The target is the UPF0235 protein A2Z14_09220 from Chloroflexota, or possibly one domain of it: MRNFRLHDGKHGAALTIRVTPRARKTEFSGIMEDGTIRIRISAPPVEGKANKALIHFLSKVLKVRKNRIEIVAGEKSLDKIVSILDMTAEQVQERIMEHFQFK

The starting design is a helical minibinder of 74 residues: SSQPELRRAAAKIAEKYLEARSSGAKPSRKEYEEARSKLKKLLAEAENHPNPNPVLIDLLEAAIEMVEQMMREQ

Predicted starting complex, target first:
């Protein structure tokens, strides 16, 4: 089974993400060779709009409240580490795989 | 160091290696080893803090794993 770049921590999981802003549709768009998850975001990369859209999208896909999701590195970069509290890496992977199956 | 200072230090290291990965830059083996050592020290400090911050621990653990993966890819 192909694994995303997911870290399973004591209190949650961490995701490594590459964002493509200004997309037509917000969606998972692939997995890079290093396991980084590519996400297209329909918002522009200004005034935190893309970051807010990313957190909103992840909240919906992972079925977790926004306050459990935090961009912990790369806030001003396309490459980010995102912390997701109270979820395991396995749960995160399952929720993402479910999303891919229905697209 | 305080929790916010630890987080800032951890994020700065992580951002350097995220940027290097995306740009194709190749840090030296010595730079990777120093980054890993610094991150492990920060993790130990964060874990031993009286009120551990789970987001900070997630960041530190993920950053260490990223650096170690990048070292293996050399």
């Amino acid at each position: 089974m192909r694994n995303f770049r997911l870290h399973d921590g004591k209190h949650g999981a961490a995701l490594t993400i590459r964002v493509t802003p200004r997309a037509r549709k917000t969606e998972f768009s692939g997995i890079m060779e290093d396991g980084t998850i590519r996400i297209r975001i329909s918002a522009p990369p200004v005034e935190g709009k893309a970051n807010k859209a990313l957190i909103h999208f992840l909240s919906k896909v992972l079925k977790v409240r926004k306050n459990r999701i935090e961009i912990v590195a790369g806030e001003k970069s396309l490459d980010k580490i995102v912390s997701i509290l109270d979820m395991t890496a396995e749960q995160v992977q399952e929720r993402i795989m479910e999303h891919f199956q229905f697209k | 160091s305080s929790q916010p200072e630890l987080r800032r230090a951890a994020a700065k290291i992580a951002e350097k290696y995220l940027e290097a990965r995306s740009s194709g830059a190749k840090p030296s083996r010595k730079e990777y080893e120093e980054a890993r050592s610094k991150l492990k020290k920060l993790l130990a400090e964060a874990e031993n803090h009286p009120n551990p911050n789970p987001v900070l621990i997630d960041l530190l653990e993920a950053a260490i794993e990223m650096v170690e993966q990048m070292m293996r890819e050399q």

The site consists of target strands and their adjoining loops. Binder helix 1 lies along target A73, G74 and D79 to I81, while helix 3 runs from target H11 and L85 past S83 and H7 to R5. All structures and binding effects described here are computed, not measured. Each mutant is compared with the baseline, the best design up to that point.

The first mutant is R21K/A62Y/M66Q. Binder R21 forms a salt bridge with target D34, A62 rests on target H7, and M66 grazes target R5 and I81. This variant is predicted to lose much of its affinity, and no reliable pose emerges. Tyrosine may be too bulky for the space alanine occupies, though the three effects cannot be separated.

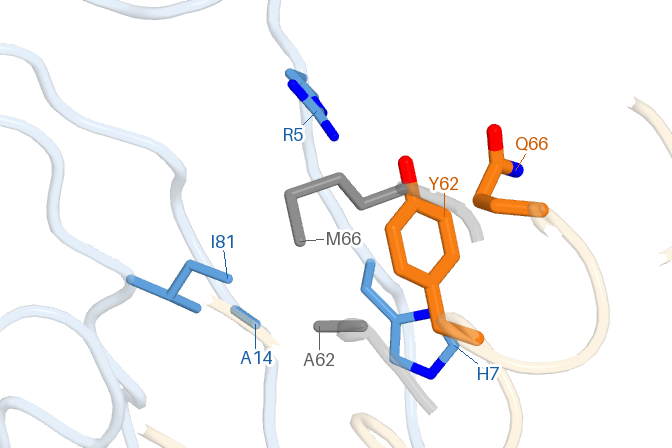
A62Y and M66Q near target R5, H7, A14 and I81, with old side chains gray, new ones orange and target residues blue. In every panel, a dashed line is a polar contact in that particular model; the discussion ignores those that don't recur across predictions.

R7L/E65Q alters the binder's salt bridge to target E70 and its hydrogen bond to target H7. The computed outcome is a large loss of binding. The binder shifts: L7 settles on target F4, L6 and V72, Q65 only brushes target D34, and binder P54 and V55 leave target H11 and L85. The two polar links may help hold the helices in register.

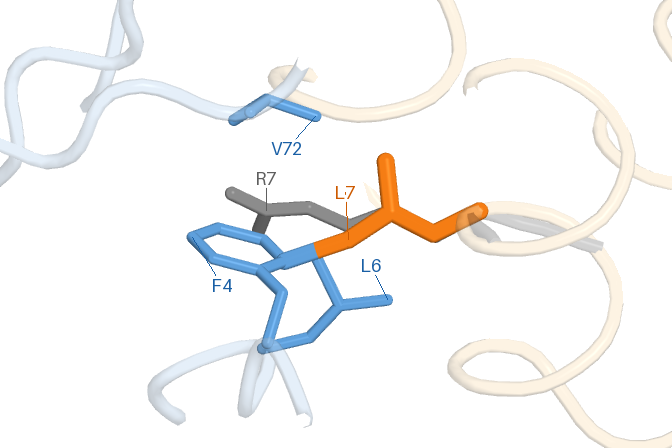
R7L with target F4, L6 and V72, the old binder superposed on the new pose.

L18E/S22N changes binder L18, which packs against target A73, D79, K80 and I81, and S22, which hydrogen-bonds to D79. As a result, much of the predicted affinity is lost, along with any credible pose. Glutamate would put a charge on a partly nonpolar patch beside the acidic D79, a plausible penalty.

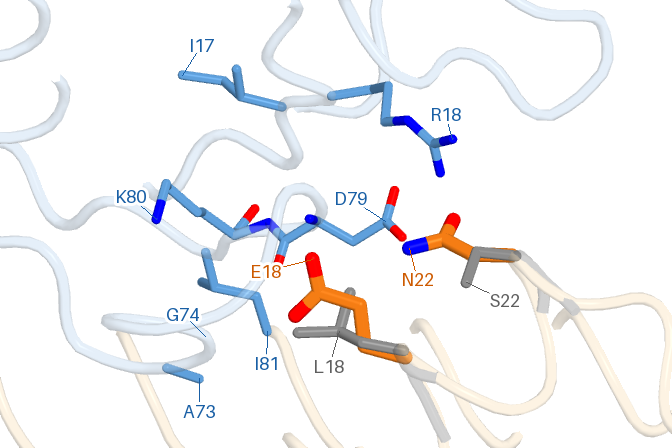
L18E and S22N superposed on the earlier pose, near target A73, D79, K80 and I81.

R7S/D58H/M66Q replaces the binder's partners for target E70 and S83, together with the lightly engaged M66. In terms of predicted binding, it is a long step backward, with no dependable pose. Serine cannot maintain the E70 salt bridge, which may be part of the cause.

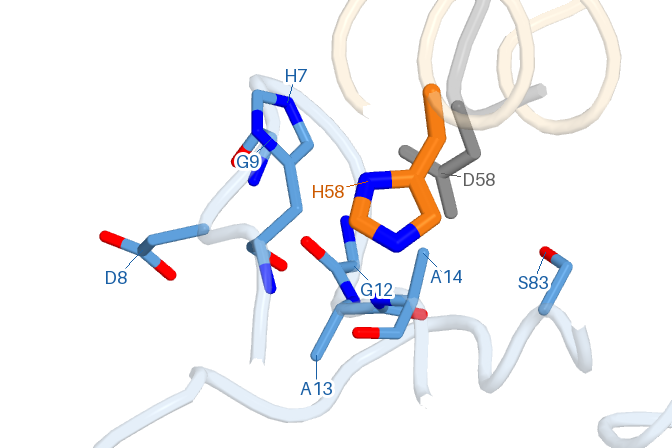
D58H superposed on the earlier pose, near target G12, A13, A14 and S83.

In E15Y/L59I, the original binder E15 lies on target A73 and G74 and hydrogen-bonds to the G74 backbone, while L59 contacts target V72. With these modifications, computed affinity falls steeply and the binder cannot be placed with confidence. An aromatic ring may be a poor substitute for a carboxylate at this backbone edge.

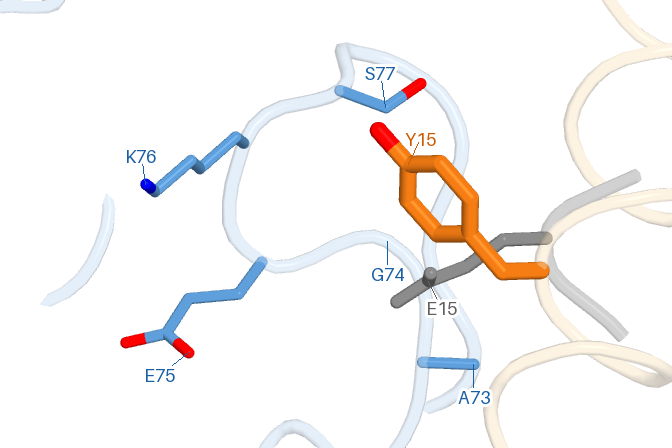
E15Y superposed on the earlier pose, beside target A73 to S77.

A11Y/L18F puts rings at binder A11, which skims target V72 and A73, and at the closely packed L18. Its predicted effect is to reduce binding severely. No trustworthy pose results, perhaps because helix 1 lies too near the target to accommodate them.

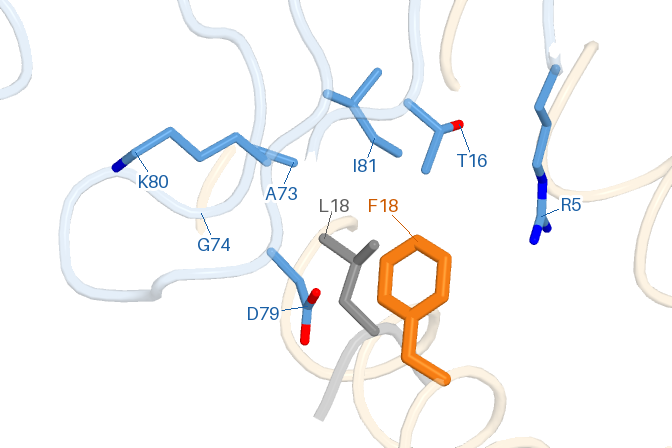
L18F among target A73, G74, D79, K80 and I81.

A11K/E15D acts on the same marginal alanine and on the glutamate bonded to target G74. This variant is predicted to gain affinity and becomes the baseline. K11 forms a salt bridge with target E75, and D15 keeps the backbone hydrogen bond, although it lies near the like charge of E75. Binder R21 adds links to target T36 and D79, while S22 now packs on D79 without bonding to it. The new charge pair is a likely contributor, but neither replacement is tested alone.

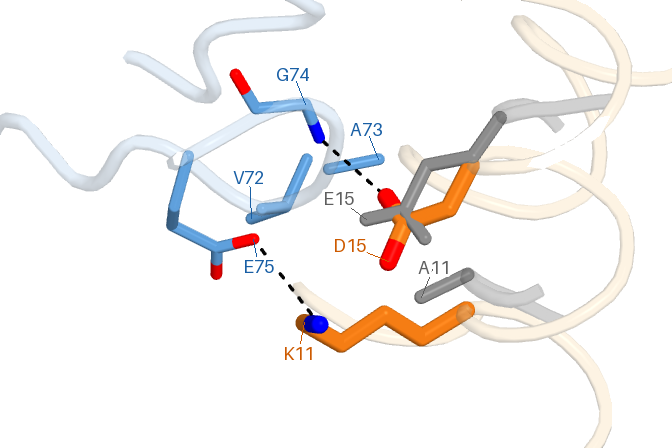
A11K and E15D beside target V72, A73, G74 and E75.

A44G/D58N combines a helix 2 position that has no steady target contact with binder D58, the hydrogen-bond partner of target S83. The computed outcome is no real change in binding, so the baseline stands. N58 keeps the bond, suggesting that the negative charge is dispensable.

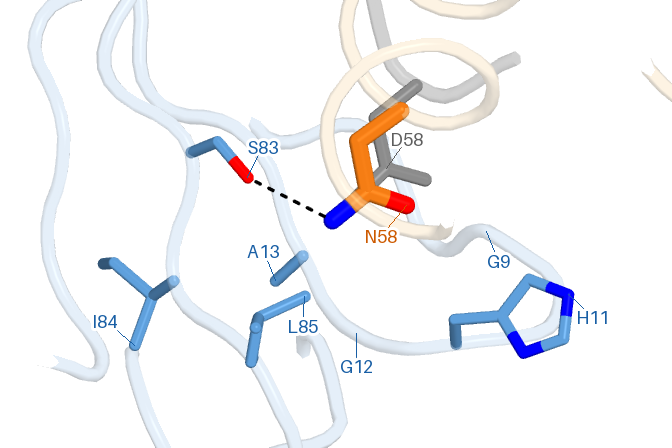
D58N near target G12, A13 and S83.

D58H/L59I changes that aspartate and the neighboring leucine, which rests on target V72. As a result, predicted affinity drops sharply. Yet H58 packs along target G12 to A14 and hydrogen-bonds to S83 and the backbone of A13 and A14, and I59 still touches V72. Binder A62 loses touch with target I81, but it also does so in the neutral A44G/D58N, so the contacts do not explain the loss.

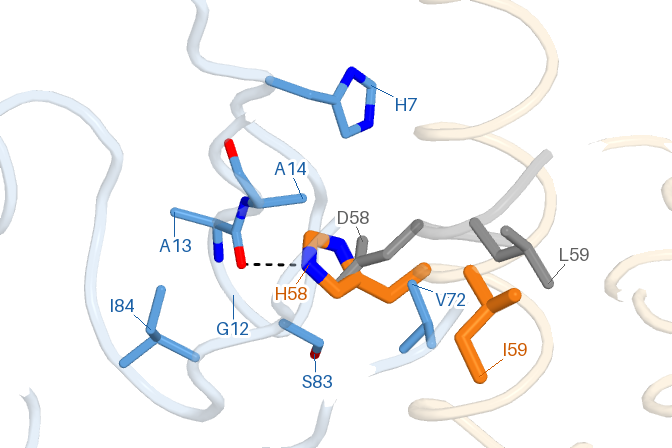
D58H and L59I with target G12, A13, A14, V72 and S83.

A14G/E19Y/D58K alters two binder residues that graze target A73 and S77, respectively, and again the S83 partner. In terms of modelled binding, it falls far behind the baseline. G14 and Y19 remain peripheral, while K58 lies on target H11 and G12 without bonding to S83. That loss may matter, as may the tendency of glycine to destabilize a helix.

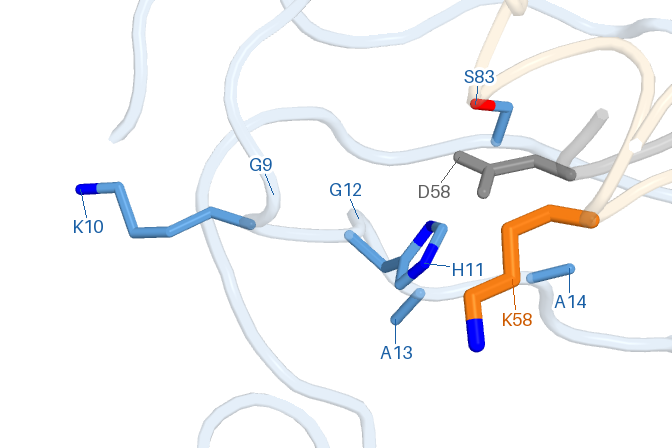
D58K near target H11, G12 and S83.

K11Y/E61R/E65D changes binder residues that engage target E75, H7 and R5, the last through a salt bridge in this baseline. Predicted affinity falls markedly, and no convincing pose remains. Tyrosine cannot supply the charge that pairs with E75, and arginine brings positive charge toward a basic stretch of the target; either could contribute.

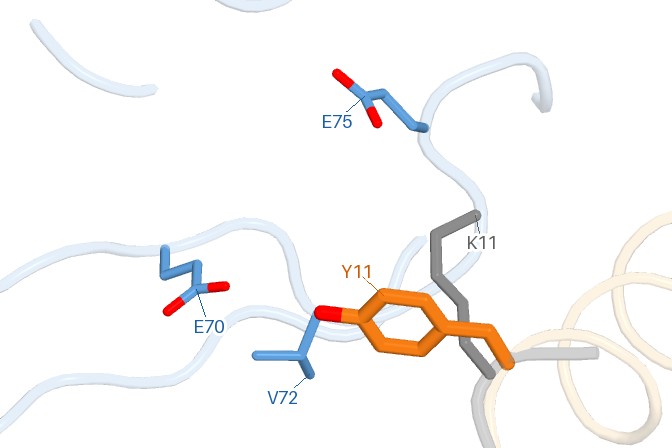
K11Y with target E70, V72 and E75.

R7Y/L18K replaces the arginine paired with target E70 and the leucine seated between target A73 and I81. Its expected effect is to reduce binding greatly, and the pose is uncertain. Losing a salt bridge while pressing a charge onto nonpolar surface would account for this.

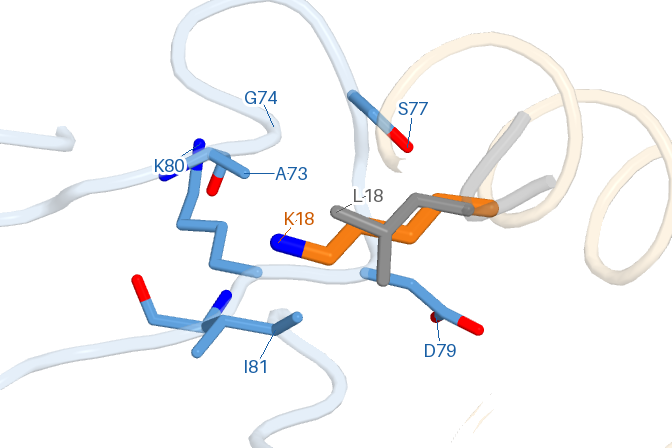
L18K superposed on the earlier pose, near target A73, D79, K80 and I81.

E19N/Q69M involves binder E19, at the fringe of target S77, and Q69, which lies against target R5. The variant is predicted to keep its affinity, and the baseline is retained. N19 stays marginal and M69 rests on target D34, so these edge positions appear tolerant.

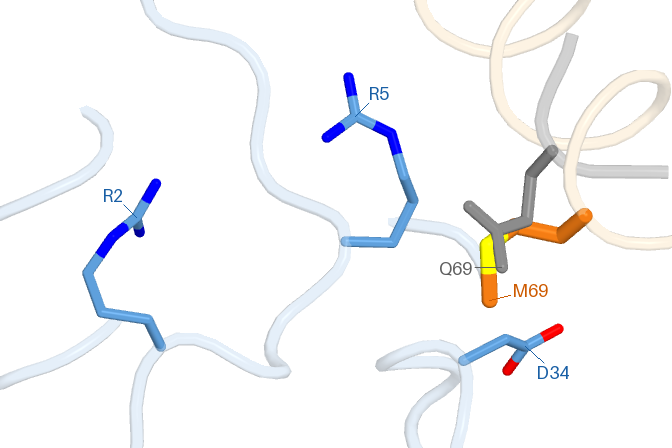
Q69M near target R2, R5 and D34.

L18F/E61M/A62E changes the leucine on the target's A73 patch, the glutamate bonded to target H7 and the alanine touching target I81. The computed outcome is a heavy loss of binding. F18 keeps the leucine's contacts and adds target G74, M61 packs on H7 without a hydrogen bond, and E62 forms a salt bridge with target R5 and a hydrogen bond to T16. Binder S22 leaves target D79. The ring may fit poorly, or enclosing E62 may cost more than its bonds repay.

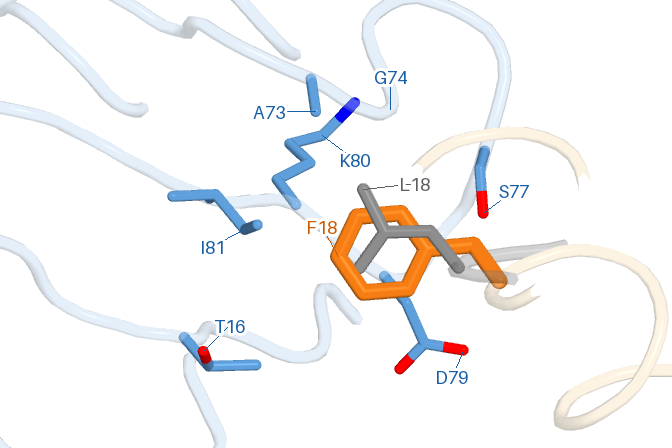
L18F with target A73, G74, D79, K80 and I81.

D15H/L18F/E73D alters the binder's bond to target G74, the same leucine, and a glutamate near the like-charged target D34. As a result, predicted affinity is greatly diminished, with no reliable pose. L18F has now appeared in three heavy losses, which casts suspicion on it without isolating it.

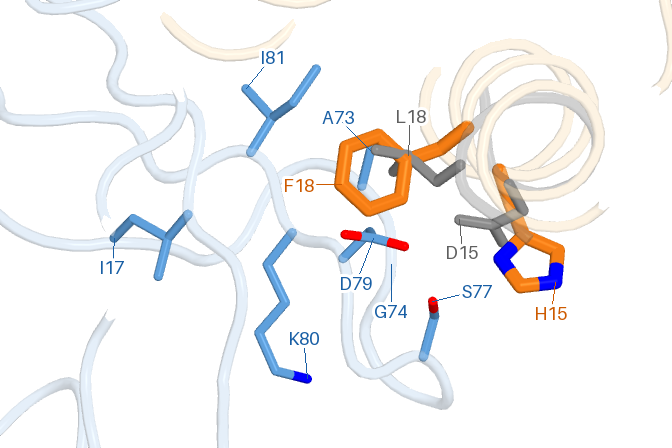
L18F and D15H near target A73, G74, S77 and I81.

R21Q/D58L replaces the partner of target S83 and binder R21, which bridges target D34 and D79 and bonds to T36, but sits close to the positive target R5. In terms of predicted binding, it improves on the baseline and takes its place. Q21 hydrogen-bonds to R5, and L58 packs on target G9, H11, G12, A13 and S83. Nearby, binder P54, I57 and E61 gain contacts with target L85, H11 and the K10 backbone, respectively. Relief of charge repulsion and nonpolar cover for these mostly small residues could both help.

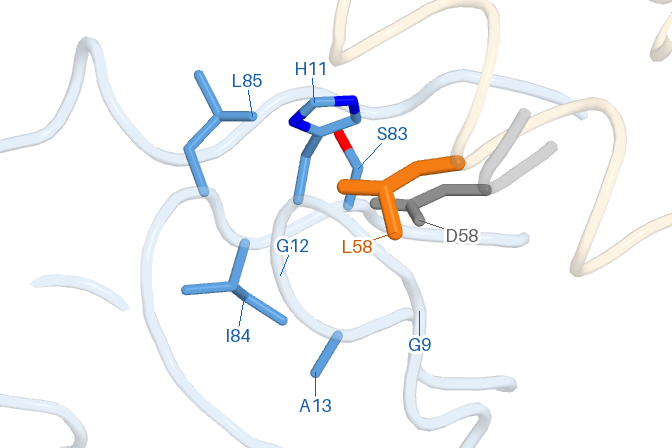
D58L against target G9, H11, G12, A13 and S83.

R7L/L18Y/E65T changes the binder's E70 partner, its leucine on the A73 patch and E65, now bonded to target H7. Modelled affinity falls a long way. L7 makes no steady contact, Y18 spreads onto target G74, and T65 keeps the H7 bond. Binder K11 abandons target E75 for the vacated E70, and Q21 loses its bond to target R5. The switch suggests that one basic residue cannot serve both glutamates, although the ring may also be responsible.

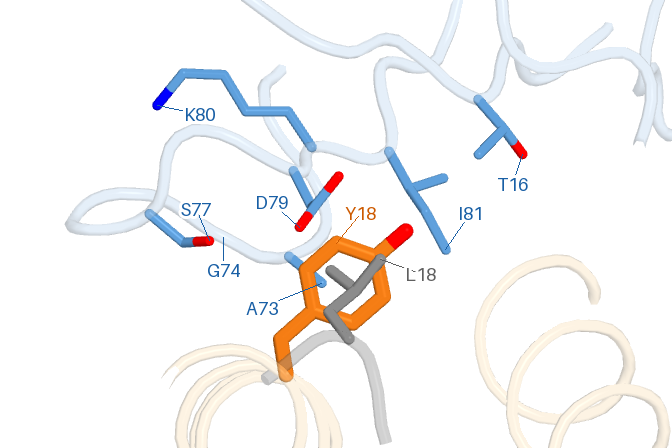
L18Y with target A73, G74, D79, K80 and I81.

Y17F/E61A/A62L involves binder Y17, which has no steady target contact, E61, bonded to target H7 and the K10 backbone, and A62, resting on H7. Its predicted effect is to improve binding, and it becomes the baseline. F17 stays off the interface and A61 simply packs on H7, while L62 reaches target R5, H7, A14, L15, T16 and I81. Binder Q21 adds hydrogen bonds to target D34 and D79. Leucine probably fills space that alanine leaves empty, though the gain belongs to the three replacements together.

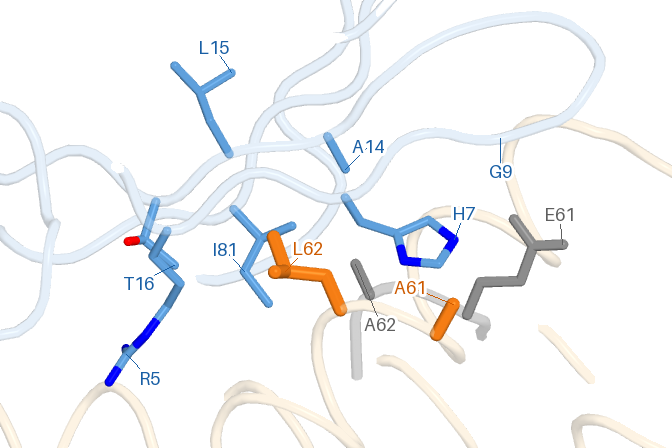
A62L and E61A with target R5, H7, A14, L15, T16 and I81.

L62R/E65Q replaces that broadly packed leucine and the glutamate bonded to target H7. The variant is predicted to lose affinity and is not adopted. R62 hydrogen-bonds to target T16, but gives up packing on H7 and L15 and approaches the positive R5. Q65 touches H7 without bonding, and binder M66 leaves R5. Poorer packing, repulsion and the lost hydrogen bond are all plausible causes.

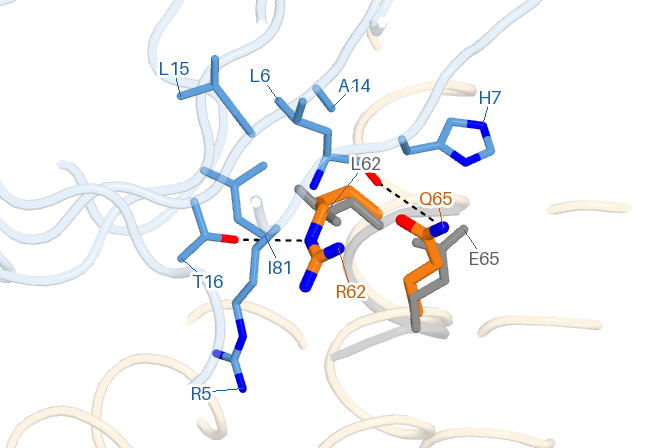
L62R and E65Q with target R5, H7, L15, T16 and I81.

The best design carries A11K/E15D/Y17F/R21Q/D58L/E61A/A62L. It is predicted to bind far better than the starting design, with a confidently modelled interface: SSQPELRRAAKKIADKFLEAQSSGAKPSRKEYEEARSKLKKLLAEAENHPNPNPVLILLLALAIEMVEQMMREQ

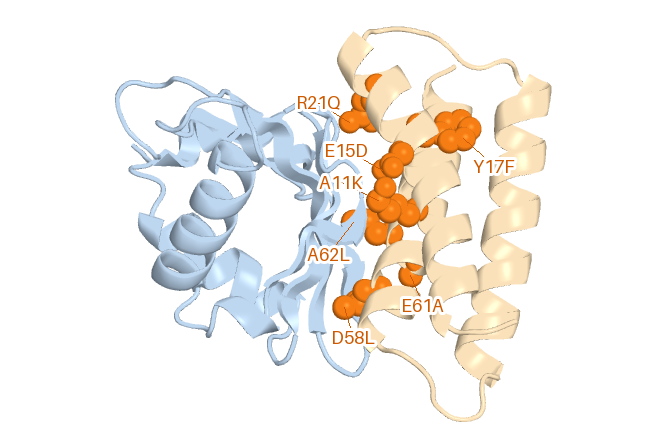
The final complex, with the target pale blue, the binder pale orange and side chains that differ from the start as orange spheres.

Against this target, the predictions favor medium-sized aliphatic side chains at the center of the interface. Binder L18 covers target A73 and D79 to I81, L62 occupies the surface between target R5, H7, T16 and I81, and L58 lies over target G12 to A14 and S83. Binder L59 adds packing on target V72 and I81, with P54 and V55 against target L85.

Around this center, they favor matched polar groups: basic residues at binder 7 and 11 for target E70 and E75, a short carboxylate at 15 for the G74 backbone, a neutral amide at 21 among target R5, D34 and D79, and glutamate at 65 for target H7. Alanine suffices at binder 61, and 19 and 69 appear permissive.

The predictions disfavor removing binder R7, placing rings or charges at 18 or 62, tyrosine at 11, rings at 15, and histidine or lysine at 58. Because every mutant combines replacements, these preferences remain inferences. Several mutants also gain contacts while losing predicted affinity, so an added contact is not in itself evidence of a better design.